Q: What surface does this nanobody cover on its target, the anti-sigma regulatory factor (Ser/Thr protein kinase) from Nonomuraea?

Target: MPLRCAITADLSLLRSRLHAFALSSGFSGERANDLIIAINEAAANILEHGTGSGVLTARRDAHGIWVEIVEPGGTLTADHLPPSDPPASAVRGFGLWIIRRLCDVVTVDHPDGHPRLRVHMSDTT

Starting binder: QLQLVESGGGLVQAGGSMRLSCAASRNIAFYTMGWHRQAPGKQRELVAKILRRFTAYADSVKGRFTISRDNTKNTVYLQMNSLKVEDTAVYYCAAGPSDNKPDYWGQGTQVTVSS

Here is the predicted structure of the unmutated complex.
Amino acid sequence: MPLRCAITADLSLLRSRLHAFALSSGFSGERANDLIIAINEAAANILEHGTGSGVLTARRDAHGIWVEIVEPGGTLTADHLPPSDPPASAVRGFGLWIIRRLCDVVTVDHPDGHPRLRVHMSDTT
Amino acid sequence: QLQLVESGGGLVQAGGSMRLSCAASRNIAFYTMGWHRQAPGKQRELVAKILRRFTAYADSVKGRFTISRDNTKNTVYLQMNSLKVEDTAVYYCAAGPSDNKPDYWGQGTQVTVSS
Repeated sequence: MPLRCAITADLSLLRSRLHAFALSSGFSGERANDLIIAINEAAANILEHGTGSGVLTARRDAHGIWVEIVEPGGTLTADHLPPSDPPASAVRGFGLWIIRRLCDVVTVDHPDGHPRLRVHMSDTT
Repeated sequence: QLQLVESGGGLVQAGGSMRLSCAASRNIAFYTMGWHRQAPGKQRELVAKILRRFTAYADSVKGRFTISRDNTKNTVYLQMNSLKVEDTAVYYCAAGPSDNKPDYWGQGTQVTVSS
């Protein structure tokens, strides 16, 4: 059962929808919370530092779940994804580093010229 | 509507320790919580922030200050060790949905470090 929703200022609603999707996909407890926090951070970045809009999609595959956020007109690139080490500065990069630490796979690409953040959470953990 | 109330400030000698507390009126699990400070004549600056188990610190306090949280009490702490006169400031608890822009602020608590 795929999920599709707009990124809006109502982050509480986004978290509720993603939680329901995670439960229906067999994720609960700390893994579900980690995904929700990662996606909340990504959505907040779009609202605070980005274009202010985006589209989230989520789906289950054979090995876990994918969540994607597309930000039309955004500037996120793969080079913005920090290494696994903590960021050099507390002022910036904390949110993206957290996403990398909470999710099993994190990538950025640009279908049709717009940044797409993709995360995967595997069933094995 | 989220209320933040700081406590624990006061006067301390240089080299001493102090712990600040910030009680939140609602669940803070999905907020980035932080401590900021403002010394006389200076701009307010970030001291430390926490989301879940992840923390970050301003360079000036790394190794001396520790931010932590107790989710059962909806409370955030700042443990300040090896205090310096330069740490003298009003310390504010802050909360927001992102790591860069708090929506909610406490009233502040004065920390004064005497030489």

A: It covers a mostly helical surface and an adjoining loop. The target presents a hydrophobic patch of Ile37, Phe94, Trp97, Ile98 and Leu102, along with the acidic Asp34, Glu41 and Glu48. Every structure and every judgment about binding here comes from computation, not experiment. Numbering runs sequentially along each chain, without an antibody scheme. All edits are to the binder, and each design is compared with its parent, the best design so far.

Q: How does Lys49Ser/Arg52Lys fare?

A: It ranks lower. In the parent's CDR2, Lys49 hydrogen-bonds to the backbone of target Ala90, and Arg52 forms salt bridges with target Glu30 and Asp34. Serine may be too short to reach, but the variant has no reliable pose to show what is lost.

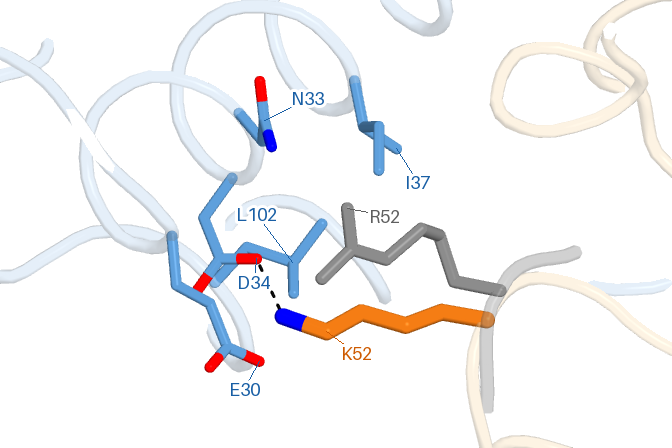
Arg52Lys near target Glu30, Asp34 and Ile37, with the old side chain gray, the new one orange and target residues blue. The close-ups each come from a single predicted structure, whose polar contacts are dashed; only those that persist from model to model count as bonds in the text.

Q: What about Phe54Ala/Asp99Leu?

A: The pair is predicted to weaken binding. Binder Phe54 lies against target Phe94, Trp97, Ile98, Arg101 and Leu102, while binder Asp99 hydrogen-bonds to the backbone of target Gly95. The new arrangement is uncertain, though losing either the ring or the carboxylate could be costly.

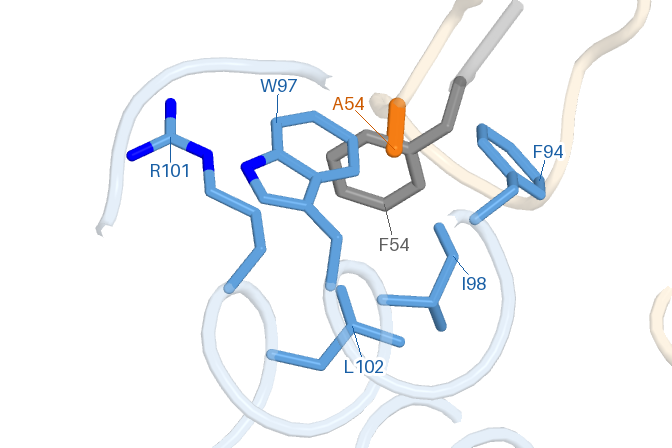
Phe54Ala beside target Phe94, Trp97 and Ile98.

Q: And Phe30Thr/Phe54Leu/Lys101Arg?

A: This design is predicted to bind worse. The parent's Phe30, in CDR1, covers target Arg15, Ile36 and Ile37, whereas its Lys101, in CDR3, only grazes target Glu48. Replacing two rings with smaller side chains plausibly buries less surface, but the variant cannot be placed with confidence.

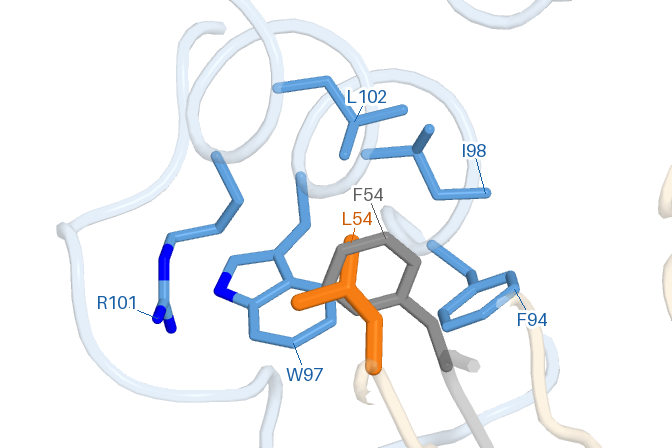
Phe54Leu with target Trp97, Ile98 and Leu102.

Q: What does Arg52Leu/Ser98Tyr do?

A: It is predicted to be deleterious. Leucine cannot form the salt bridges of binder Arg52, and tyrosine adds bulk where CDR3's Ser98 skims target Glu41, Ala44 and Glu48. Without a dependable pose, the cause stays open.

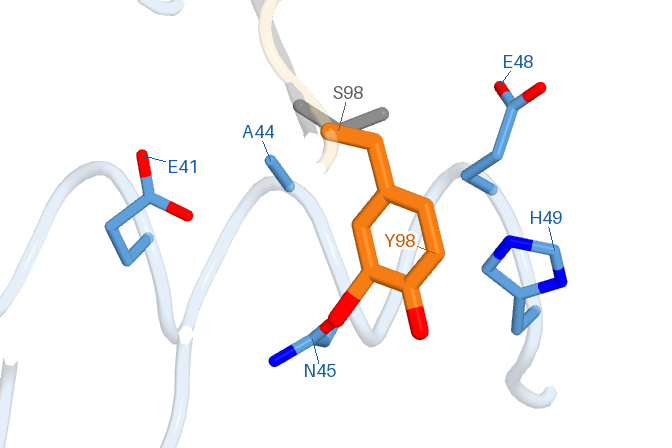
Ser98Tyr near target Glu41, Ala44 and Glu48.

Q: How does Lys49Phe/Phe54Trp compare?

A: It ranks below the parent. Binder position 49 loses the amine that bonds to the target loop, and position 54 brings a larger ring to the hydrophobic patch. The modelled complex is too uncertain to show how either ring sits.

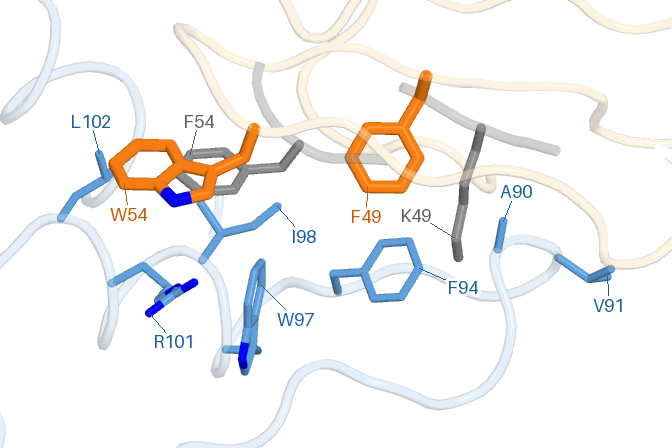
Lys49Phe and Phe54Trp with target Ala90, Phe94 and Trp97.

Q: What happens with Arg52Tyr/Phe54Tyr?

A: This design ranks higher and becomes the parent. Binder Tyr52 gives up arginine's salt bridges but stays against target Ile37 and hydrogen-bonds to target Asn40 and Glu41. Binder Tyr54 keeps the same partners as phenylalanine. A ring with a polar tip may suit the mixed surface at position 52, even though binder Phe30 and Leu51 leave target Ile37. Neither edit can be credited alone.

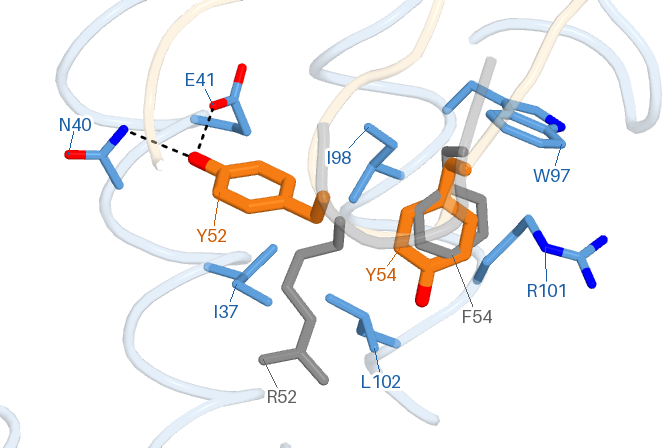
Arg52Tyr and Phe54Tyr with target Ile37, Asn40, Glu41 and Trp97.

Q: And Tyr54Leu/Asp99Lys?

A: Binding is predicted to weaken. In this parent, Asp99 hydrogen-bonds to the backbone of target Gly93, Phe94 and Gly95; lysine loses those bonds and merely brushes target His49. Binder Leu54 also loses touch with target Phe94. Backbone NH groups need an acceptor, which may explain why a positive charge is a poor substitute despite the nearby acids.

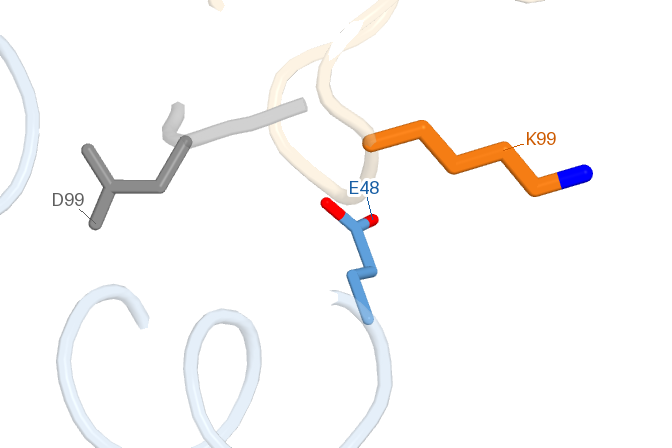
Asp99Lys near target Glu48, with the old binder overlaid on the new pose.

Q: What comes of Tyr54Phe/Pro97Arg?

A: The pair is predicted to strengthen binding, and both edits carry forward. In CDR3, Pro97 simply rests against target Glu48, whereas Arg97 forms a salt bridge with it. Binder Phe54 keeps tyrosine's partners, and in CDR1, Phe30 regains target Ile37 while Thr32 meets target Phe94. The charge pair is a plausible contributor, though its effect is not separated from the loss of the hydroxyl.

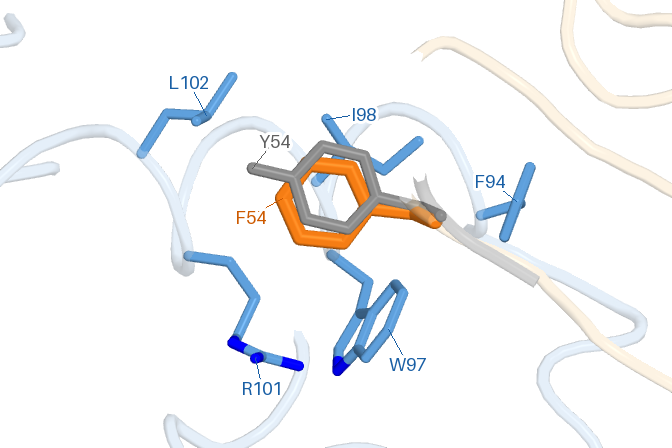
Tyr54Phe among target Phe94, Trp97, Ile98, Arg101 and Leu102.

Q: Where does Lys49Asp/Ala56Val/Asp99Ile land?

A: It ranks far lower. The parent's Lys49 bonds to the backbone of target Val91 and leans on target Phe94, but the shorter aspartate makes no lasting contact. Binder Ile99 still touches target Phe94, yet loses the backbone bonds to it and to Gly95. Since Val56 in CDR2 keeps alanine's partners, the lost hold on the target backbone seems the likelier cause.

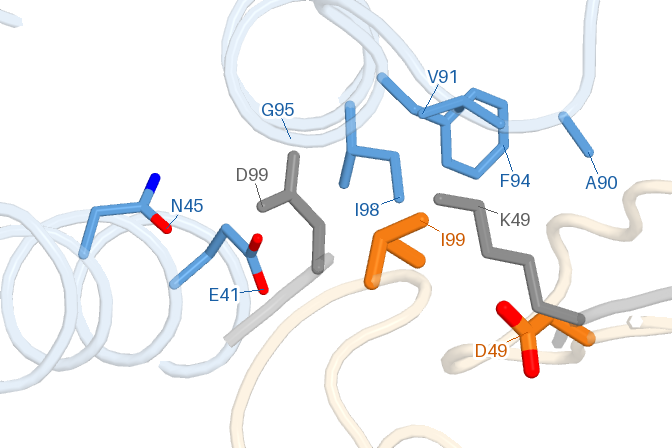
Lys49Asp and Asp99Ile with target Val91, Phe94 and Gly95.

Q: What about Phe54Asn/Tyr57Val?

A: This design is predicted to bind far worse, and its placement is unresolved. Binder Tyr57, in CDR2, hardly reaches target Ser89, so suspicion falls on putting a small polar amide against the hydrophobic patch. A structural role for the tyrosine remains possible.

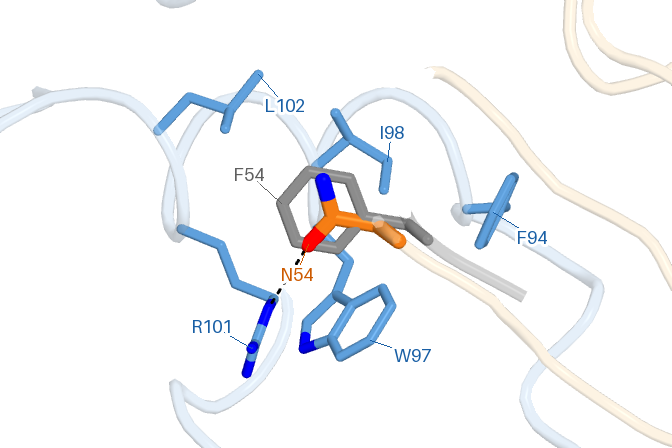
Phe54Asn beside target Phe94, Trp97 and Leu102.

Q: How does Phe30Glu/Lys49Val/Leu51Tyr do?

A: It is predicted to be strongly deleterious. Binder Glu30 gains a salt bridge to target Arg15 but abandons target Ile36 and Ile37, and binder Val49 loses lysine's hydrogen bond. Tyr51 in CDR2 adds target Ile37 and Phe94 to leucine's partners, Glu41 and Ile98, while binder Asp99 loses its bond to target Gly95. The new contacts apparently fail to repay the losses.

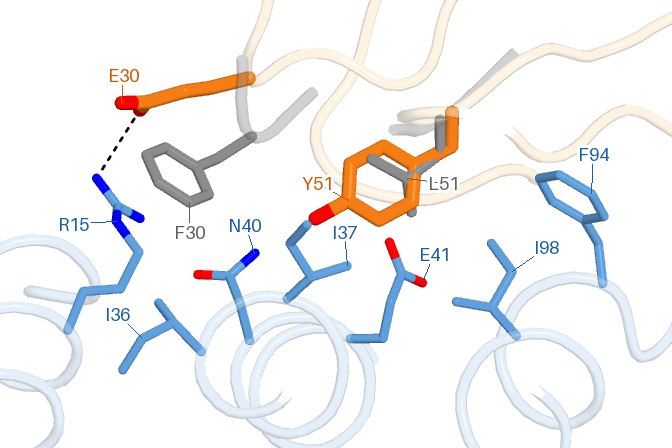
Phe30Glu and Leu51Tyr with target Arg15, Ile37, Glu41 and Phe94.

Q: And Lys49Tyr/Ser98Gln/Asp103Lys?

A: The combination ranks lower. Binder Gln98 trades serine's hydrogen bond with target Glu48 for one with target Asn45. Lys103 in CDR3 turns a like-charge approach to target Glu48 into a salt bridge, but binder Arg97 loses its own bridge there. With binder Tyr49 also lacking lysine's backbone bond, exchanging one charge pair for another may offer too little.

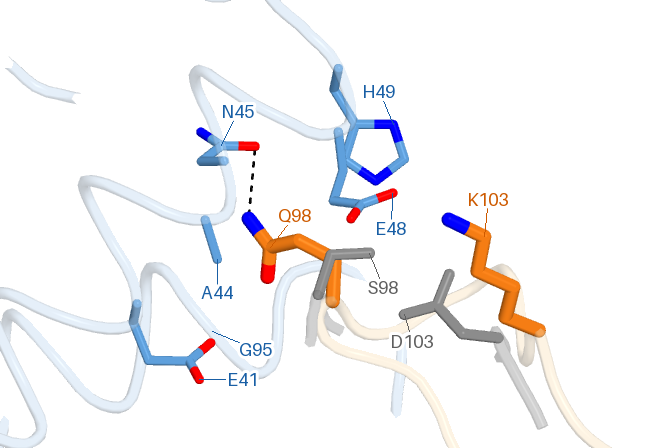
Ser98Gln and Asp103Lys near target Asn45, Glu48 and His49.

Q: What is the effect of Asn100Gly/Asp103His?

A: It is predicted to be about neutral, so the parent stays. Binder His103 hydrogen-bonds to target Glu48 in place of the like-charge approach. Meanwhile, Gly100 in CDR3 gives up most of asparagine's contact with target His49, and binder Lys49 loses its bond to target Val91. These changes may cancel.

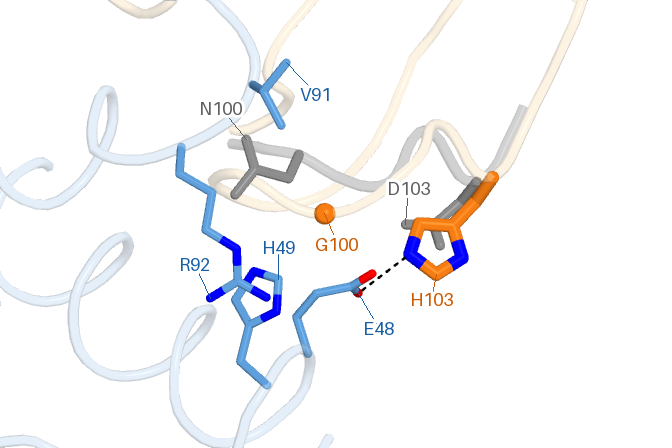
Asn100Gly and Asp103His beside target Glu48 and His49.

Q: How about Phe54Asp/Arg97Tyr?

A: Predicted binding is much weaker. The edits put a charge where binder Phe54 meets the hydrophobic patch and remove the arginine that pairs with target Glu48. Burying a carboxylate is generally expensive, but no trustworthy pose emerges to support that explanation.

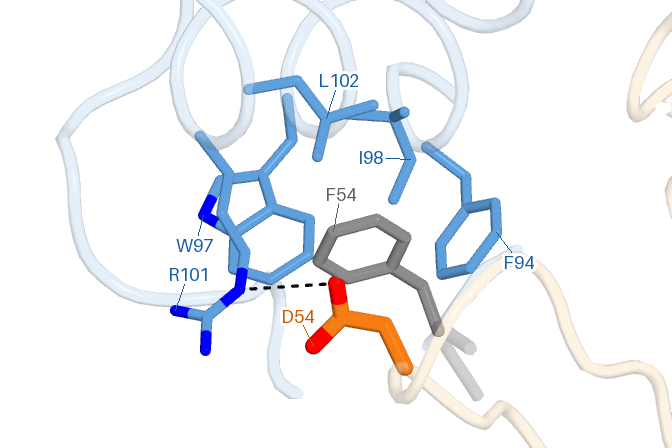
Phe54Asp with target Phe94, Ile98 and Arg101.

Q: What does Phe30Trp/Tyr52Phe/Thr55Val give?

A: The set is predicted to be beneficial, making this the new parent. Binder Trp30 keeps target Arg15, Ile36 and Ile37 and extends to Asn40. Binder Phe52 retains only target Ile37, dropping the hydrogen bond that the parent's tyrosine makes to target Asp34. Val55 in CDR2, like threonine, scarcely meets target Phe94, although binder Leu51 now packs there. Better hydrophobic fit is a reasonable inference, with each edit's share unknown.

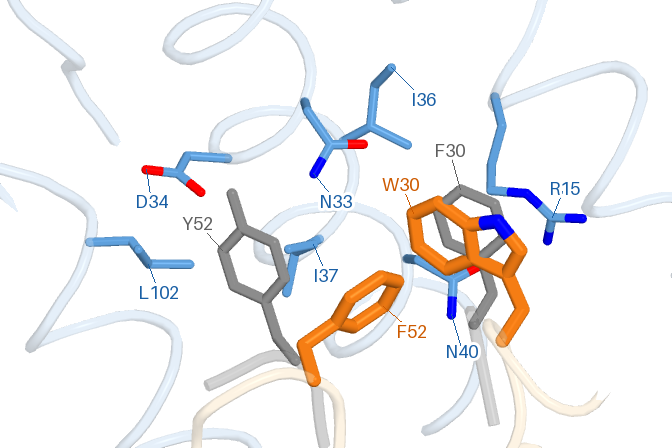
Phe30Trp and Tyr52Phe with target Arg15, Asp34, Ile37 and Asn40.

Q: How does Trp30Arg/Thr32Arg/Asp103Glu compare?

A: It ranks far below the parent. Binder Arg30 loses tryptophan's hydrophobic contacts and brings a positive charge next to target Arg15. Binder Arg32 bridges to target Glu41 but leaves target Phe94, and binder Glu103 finds no stable partner. Repulsion and lost packing probably outweigh the salt bridge.

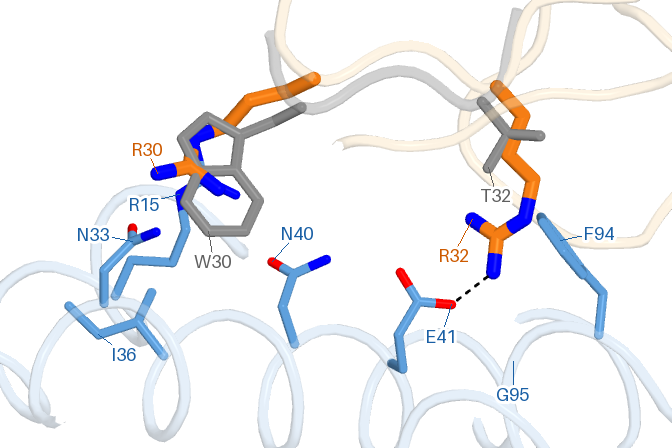
Trp30Arg and Thr32Arg near target Arg15, Glu41 and Phe94.

Q: And Phe54Trp/Tyr57Trp?

A: This design is predicted to bind much worse. Binder Trp54 touches the same target residues as phenylalanine, and binder Trp57 makes glancing contact with target Ala88 and Ser89, where tyrosine has no steady partner. The contacts do not explain so large a drop.

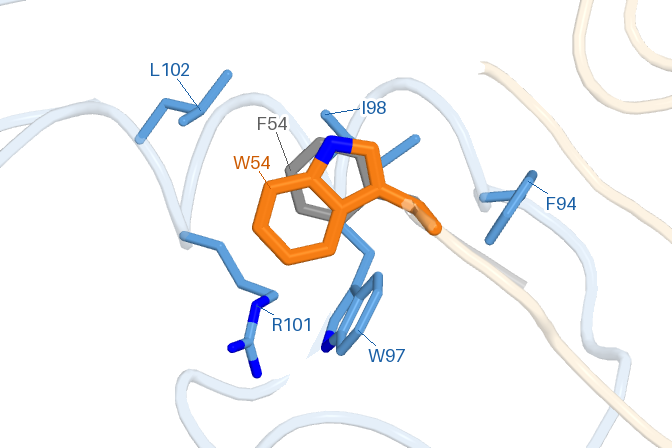
Phe54Trp among target Phe94, Trp97, Ile98 and Leu102.

Q: What about Phe52Tyr/Asn100Gly?

A: The pair ranks lower. Binder Tyr52 adds hydrogen bonds to target Asn40 and Glu41, while binder Thr32 loses target Phe94. Binder position 100 stays at the fringe of target His49. The bonds may not repay stripping water from the hydroxyl, or glycine may loosen CDR3.

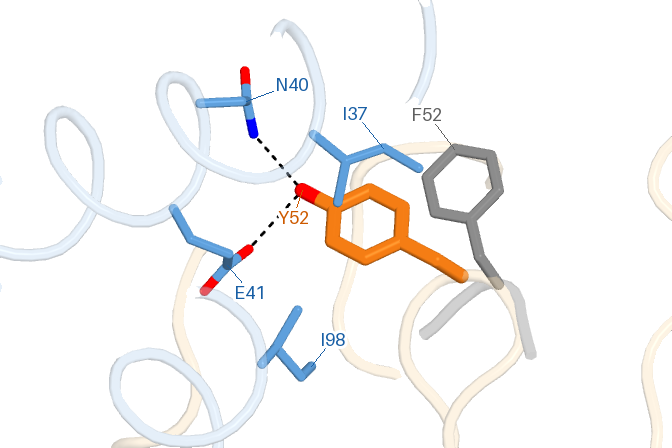
Phe52Tyr beside target Ile37, Asn40 and Glu41.

Q: How does Trp30Phe/Phe52Tyr/Asn100Gly fare?

A: It is predicted to bind worse than the parent. Binder Phe30 keeps all of tryptophan's partners, Tyr52 now hydrogen-bonds to target Asp34, and binder Gly100 remains marginal to the interface. These contacts offer no clear cause, though again an added hydrogen bond does not ensure a higher rank.

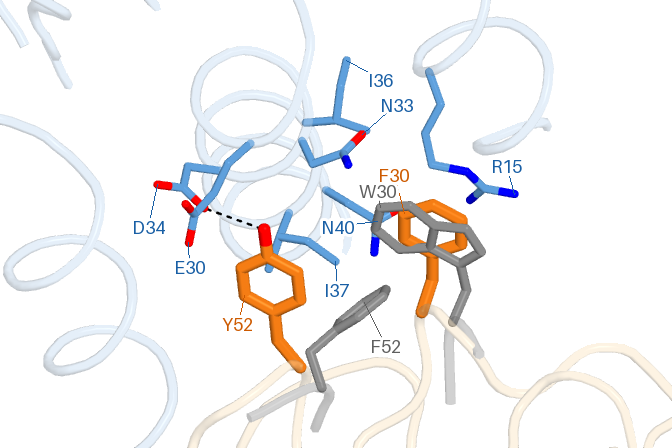
Trp30Phe and Phe52Tyr with target Arg15, Asn33, Asp34 and Ile37.

Q: Which design ranks highest overall?

A: The one carrying Phe30Trp/Arg52Phe/Thr55Val/Pro97Arg relative to the start. It ranks far above the starting binder, and its interface is modelled with confidence.

Its sequence is: QLQLVESGGGLVQAGGSMRLSCAASRNIAWYTMGWHRQAPGKQRELVAKILFRFVAYADSVKGRFTISRDNTKNTVYLQMNSLKVEDTAVYYCAAGRSDNKPDYWGQGTQVTVSS

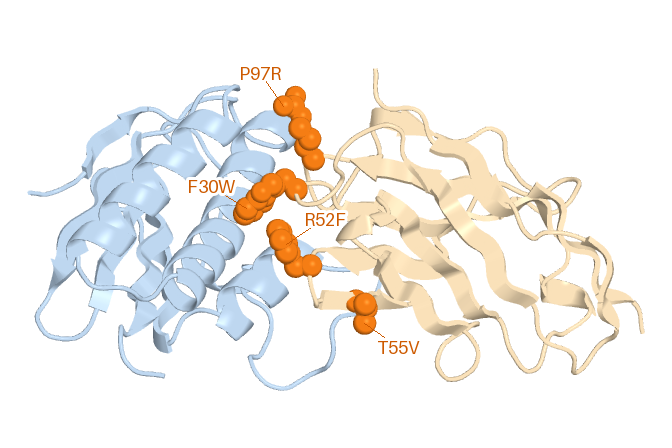
The whole final complex, with the target pale blue, the binder pale orange and side chains that differ from the start as orange spheres.

Q: What does this target want from a binder?

A: The predictions favor aromatic cover of its hydrophobic surface, with polar anchors around it. Because the edits come in groups, preferences at single positions are inferences.

The core is binder Phe54 on target Phe94, Trp97, Ile98 and Leu102, with tyrosine also tolerated. Binder Trp30 and Phe52 supply rings around target Ile37, while binder Thr32, Leu51 and Ala56 surround target Phe94. For anchors, the predictions favor a long donor, Lys49, and an acceptor, Asp99, both bonding to the target's backbone between Ala90 and Gly95. Binder Arg53 pairs with target Asp34. Binder Arg97 is retained too, although its bridge to target Glu48 is not among the final design's main contacts.

The predictions disfavor small, aliphatic or charged residues at binder position 54, and tryptophan there as well. They also disfavor a charge at position 30 and replacement of Lys49 or Asp99. A new salt bridge or hydrogen bond is not expected to help when it costs hydrophobic packing or a backbone anchor.